# Designing a minibinder against a CARDB domain-containing protein from Calidithermus

Target sequence: MRKWLWLSLVVTNDFTMTCTPGAFSVPKGGQATLTVTVENLKGQVAKVQLKFESGTVGVDGSPLTQVVEGAGSAQFVISVKSGITDNKPFFYIYGRGMNSENRTSGMPQKDCRVQWSY

Starting binder: MNNAEEIIATELKYMLKSPPSDSQLPAILKRFSRIIEEDPDADLSPEMLAKVGDTLAKVAKNKKAAAEFYRRLVEVVRRKAQ

Nothing here is measured experimentally: all structures and effects on binding are computational predictions.

## Helix 2 and its neighbours on helix 1

Round 1 makes the substitutions Q24→N/R31→L on binder helix 2. Q24 hydrogen-bonds to target T56 and the K88 backbone and rests against D86 and F90, while R31 lies on target Y92 and forms a salt bridge with D111. The variant is predicted to bind worse, so the start remains the working design. N24 bonds instead to target D86 and the G55 and V57 backbones, and L31 touches target E53, F90 and Y92 but cannot form the salt bridge. Either change could be responsible.

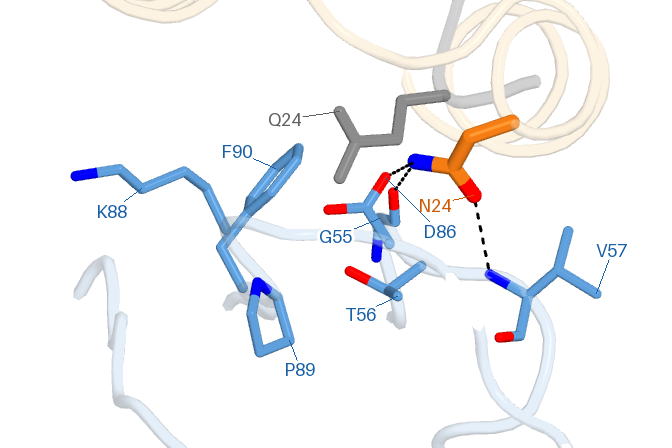
Q24→N near target T56, D86 and F90, with the old side chain gray, the new one orange and target residues blue. Each close-up shows one of several predicted models, with close polar atoms joined by dashes; some don't hold up in repeat predictions, and the text doesn't count them.

Round 2 tries A4→Q/E11→K on helix 1. Binder A4 only grazes target Q109, whereas E11 hydrogen-bonds to target Y92 and pairs with R113. Predicted affinity falls sharply, and the variant cannot be placed reliably on the target. A positive charge facing R113 may contribute, but the two substitutions are not separated.

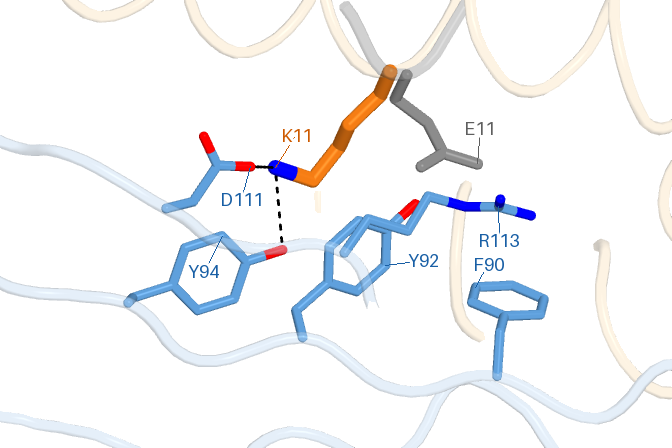
E11→K beside target Y92, D111 and R113.

In round 3, E38→Q neutralizes a binder side chain that forms a salt bridge with target K51. Predicted binding is essentially unchanged, and the working design keeps E38. Q38 retains a backbone hydrogen bond to target R96 and adds side-chain bonds to Y94 and R96, which may offset the lost charge pair.

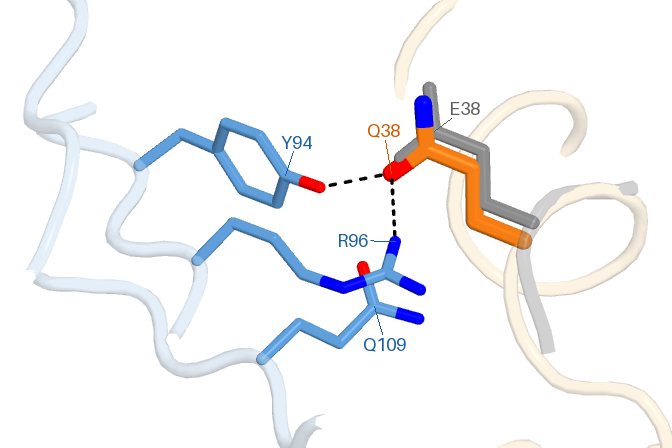
E38→Q near target Y94, R96 and Q109, with the old binder laid onto the new pose.

Round 4, Q24→Y, replaces the binder glutamine that sits among target T56, D86, K88 and F90. This is expected to reduce affinity greatly. No dependable bound arrangement emerges, so it is only an inference that the large, rigid ring fits this site poorly.

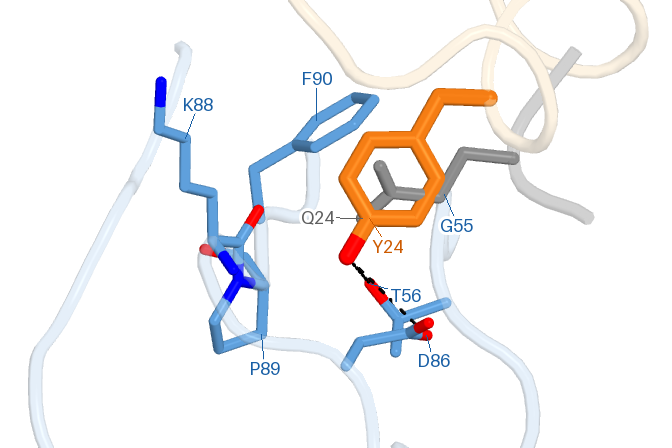
Q24→Y among target T56, D86, K88 and F90.

Round 5 combines E11→K/S18→D. Binder E11 engages target Y92 and R113, and S18, in the loop between the helices, makes only glancing contact with target K88 and Q115. Predicted binding is reduced. Two salt bridges appear, from K11 to target D111 and from D18 to target K88, but position 11 loses its bonds to Y92 and R113, and binder R31 no longer pairs with D111. The new pairs apparently do not repay those losses.

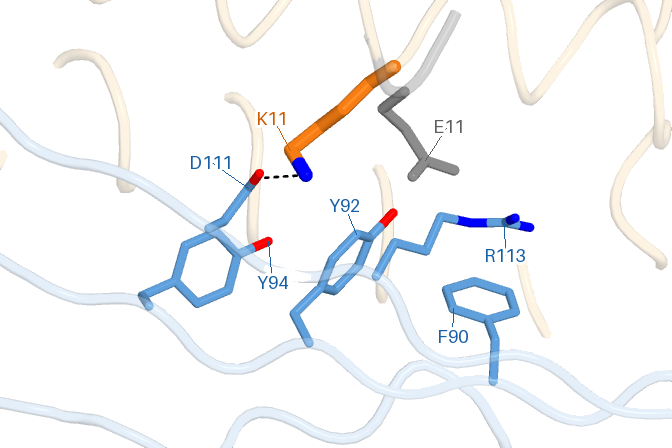
E11→K with target Y92, D111 and R113.

Round 6 tests Q24→H, again at the binder residue that bonds to target T56 and the K88 backbone. The result is inferior by the score. H24 still lies against target D86 and F90 and hydrogen-bonds to D86, but both original bonds vanish, as does the one from binder S21 to D86. Glutamine's reach and its ability to both donate and accept hydrogen bonds probably suit these target loops.

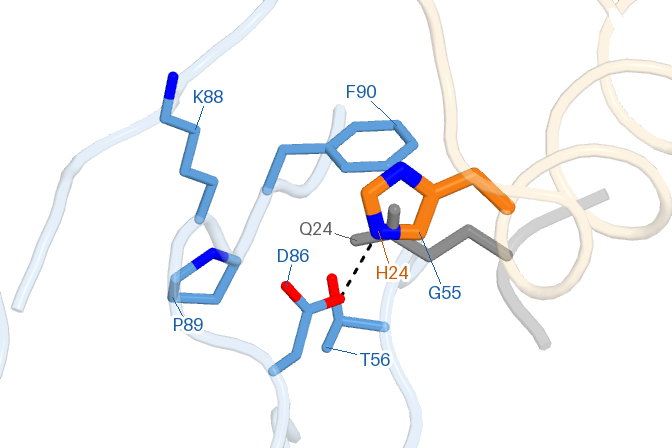
Q24→H near target T56, D86, K88 and F90.

In round 7, E38→W puts a large aromatic group where the binder pairs with target K51. Predicted affinity holds about level, and the substitution is not kept. W38 spreads over target K51, Y94 and R96 while preserving its backbone bond to R96. Together with the glutamine result, this suggests a tolerant position where packing or hydrogen bonds can stand in for charge.

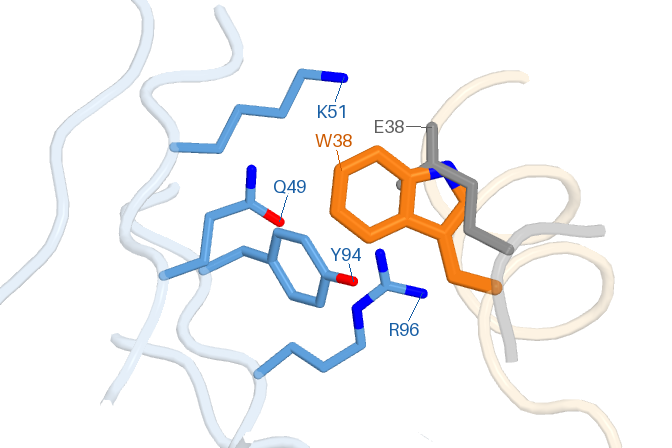
E38→W beside target K51, Y94 and R96.

## Along the target's Q109–R113 strand and across to E53

Round 8 makes I7→L/D39→S. Binder I7 rests on target Q109, and D39, in the loop after helix 2, pairs with target R96 and hydrogen-bonds to Q109. Predicted binding is improved, and this becomes the working design. L7 reaches target D111 as well as Q109, S39 keeps just a faint contact with Q109, and binder S18 gains a hydrogen bond to target Q115. Better packing by leucine may outweigh the lost salt bridge, though neither substitution can be credited alone.

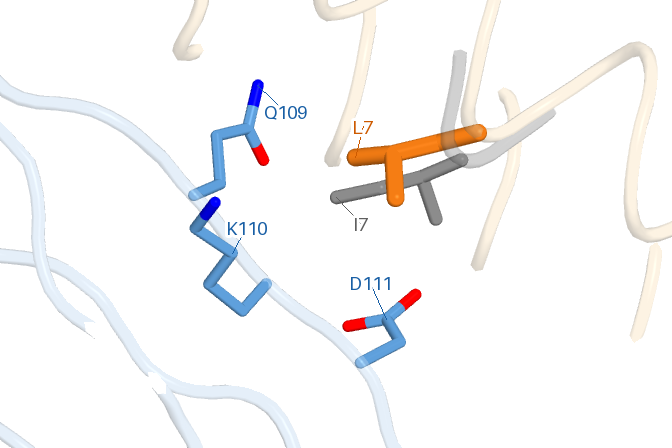
I7→L against target Q109, K110 and D111.

Round 9, E11→I, removes the binder carboxylate that links target Y92 and R113. Predicted affinity falls. I11 still touches Y92 but offers neither the hydrogen bond nor the salt bridge. Since this substitution is made alone, it is the clearest sign that position 11 needs its polar interactions as well as packing.

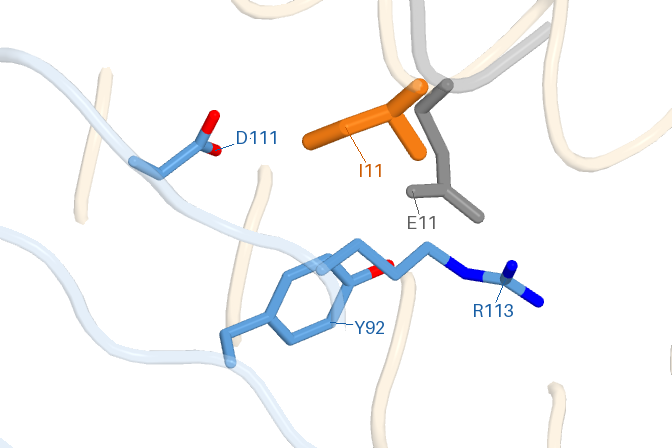
E11→I next to target Y92, D111 and R113.

Round 10 introduces R34→K. In the working design, R34 lies against target E53 and Y94 and forms salt bridges with E53 and D111. The variant is superior by the score, and K34 is carried forward. Lysine keeps the E53 pairing despite sitting near the positive target K51, while binder L7 gains contact with target K110 and binder E38 with target R96, at the cost of its backbone bond there. The smaller charged group may let its neighbours settle, but the contacts give no clear explanation.

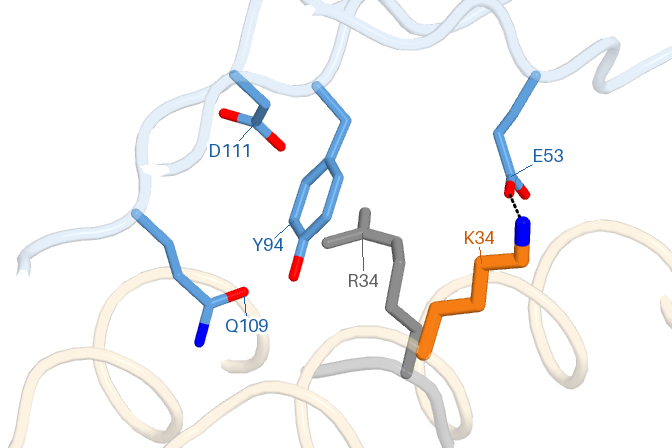
R34→K near target E53, Y94 and D111.

In round 11, R31→E reverses the charge of the binder residue that lies on target Y92 and pairs with D111. The design is predicted to bind far worse, and its position on the target becomes uncertain. A likely cause is repulsion, since the new carboxylate would sit near the target's acidic E53 and D111.

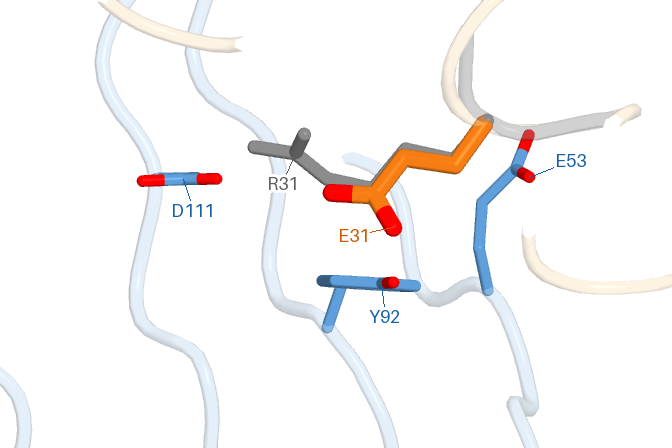
R31→E near target E53, Y92 and D111, with the variant laid onto the earlier design's pose.

Round 12 tries L7→V/I35→L. Binder L7 sits against target Q109 and K110, and the backbone of binder I35 hydrogen-bonds to Q109. Predicted binding is greatly reduced. V7 only brushes target D111, L35 has no consistent contact, and binder N3, S18 and K34 lose their bonds to target Q109, Q115 and E53, respectively. The interface seems to loosen broadly, though this pair alone cannot show which substitution is responsible.

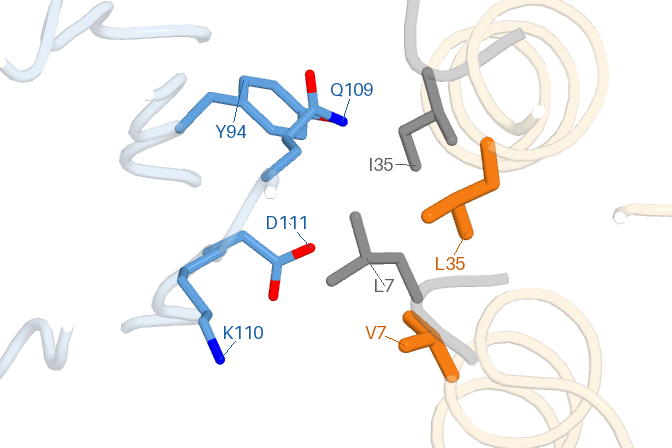
L7→V/I35→L around target Y94, Q109, K110 and D111.

Round 13 makes L7→V by itself, shortening the binder side chain that covers target Q109 and K110. Predicted affinity drops steeply, so valine alone is enough for a large loss. V7 again scarcely reaches target D111, binder I35 loses its backbone bond to Q109, and binder E38 no longer packs against target R96. Valine is one carbon smaller than leucine or isoleucine and is probably too short to fill this space.

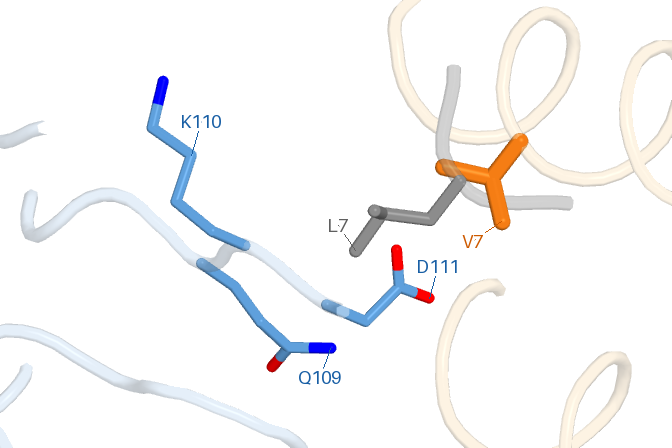
L7→V beside target Q109, K110 and D111.

In round 14, N3→A trims a residue at the start of binder helix 1 that touches target Q109 and hydrogen-bonds to its backbone. By the score, the variant is far inferior. A3 makes no lasting contact with the target, which suggests that the asparagine amide pins this end of the helix to the strand.

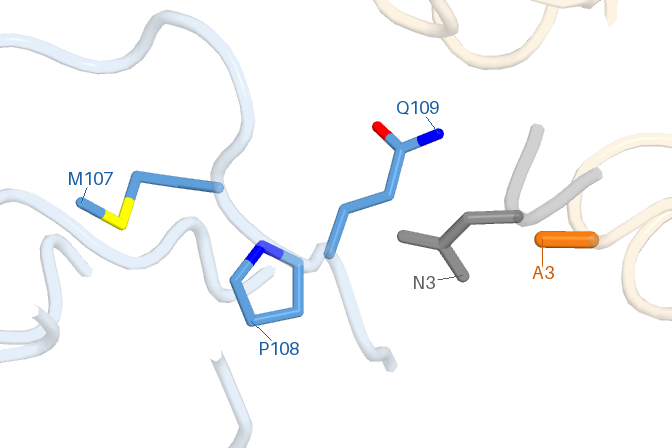
N3→A near target M107, P108 and Q109.

## The target's tyrosines between E53 and D111

Round 15 tests R31→H, replacing the binder's contact with target Y92 and its salt bridge to D111. The substitution is expected to enhance affinity greatly, and it joins the working design. H31 hydrogen-bonds to both target E53 and D111 and nestles against Y92 and Y94. A compact ring with two nitrogens appears well matched to a site that is both aromatic and acidic.

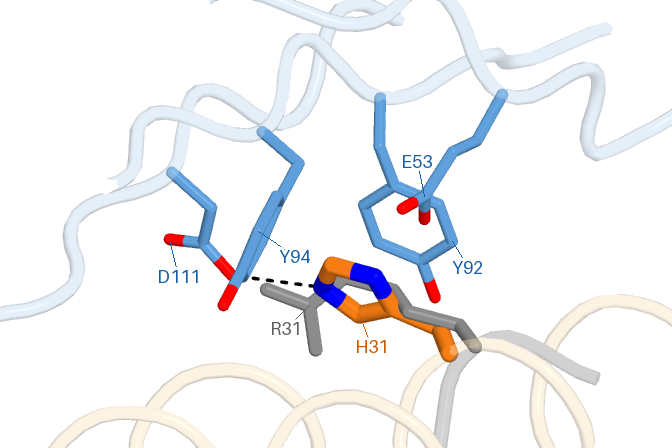
R31→H among target E53, Y92, Y94 and D111.

Round 16, H31→L, puts a nonpolar side chain where the binder touches both tyrosines and bonds to target E53 and D111. It is predicted to bind worse, so H31 stays. L31 retains only the contact with target Y92, although binder K30 now pairs with E53. That new salt bridge seems not to replace the ring's hydrogen bonds and wider packing.

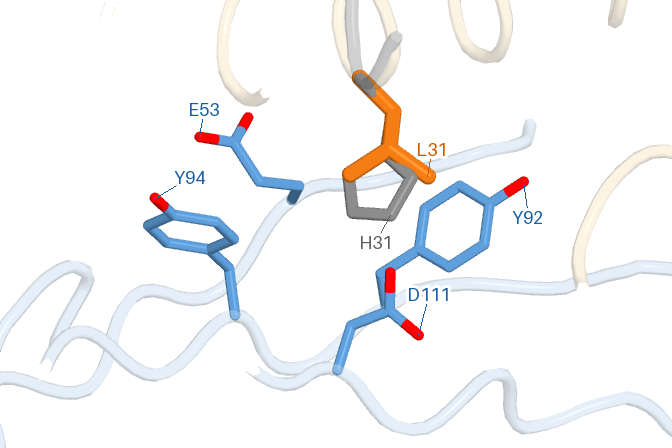
H31→L with target E53, Y92, Y94 and D111.

Round 17 combines E11→Y/H31→I. Binder E11 bonds to target Y92 and R113, and H31 bridges target E53 and D111. Predicted affinity falls a long way, and no trustworthy model of the complex results. Removing both sets of polar interactions is a plausible cause, but the share of each is unknown.

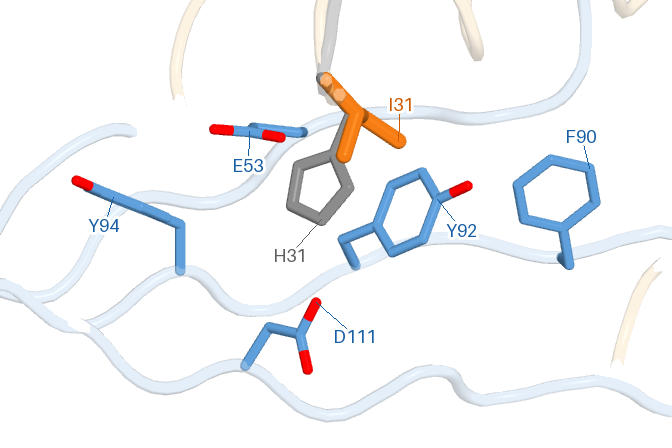
H31→I near target E53, Y92, Y94 and D111, with the variant laid onto the earlier design's pose.

## The whole interface

The best design overall is that of round 15, which carries I7→L/R31→H/R34→K/D39→S and is predicted to bind far better than the start.

Final binder: MNNAEELIATELKYMLKSPPSDSQLPAILKHFSKIIEESPDADLSPEMLAKVGDTLAKVAKNKKAAAEFYRRLVEVVRRKAQ

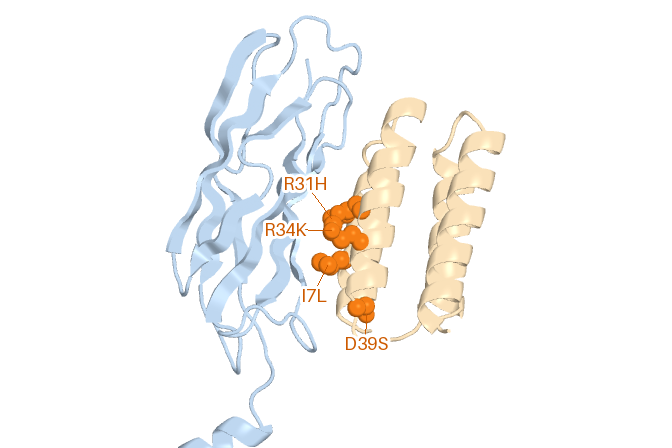
The final complex, with the target pale blue, the binder pale orange and side chains that differ from the start as orange spheres.

The predictions favor a binder that meets the target's exposed tyrosines with polar side chains able to engage the surrounding charges too. Histidine is the best residue tried at binder position 31, touching target Y92 and Y94 while bonding to E53 and D111. Glutamate is preferred at 11, facing target Y92 and R113, and lysine is preferred over arginine at 34, beside target E53.

Around this centre, the predictions favor asparagine at binder position 3 for the target Q109 backbone, a leucine-sized side chain at 7 against target Q109 and K110, and glutamine at 24 for target T56 and the K88 backbone. Position 38 accepts glutamate, glutamine or tryptophan, and serine serves at 39, at least alongside L7. The choices to avoid are alanine at 3, valine at 7, loss of the carboxylate at 11, aromatic rings at 24, and an acidic or purely aliphatic side chain at 31.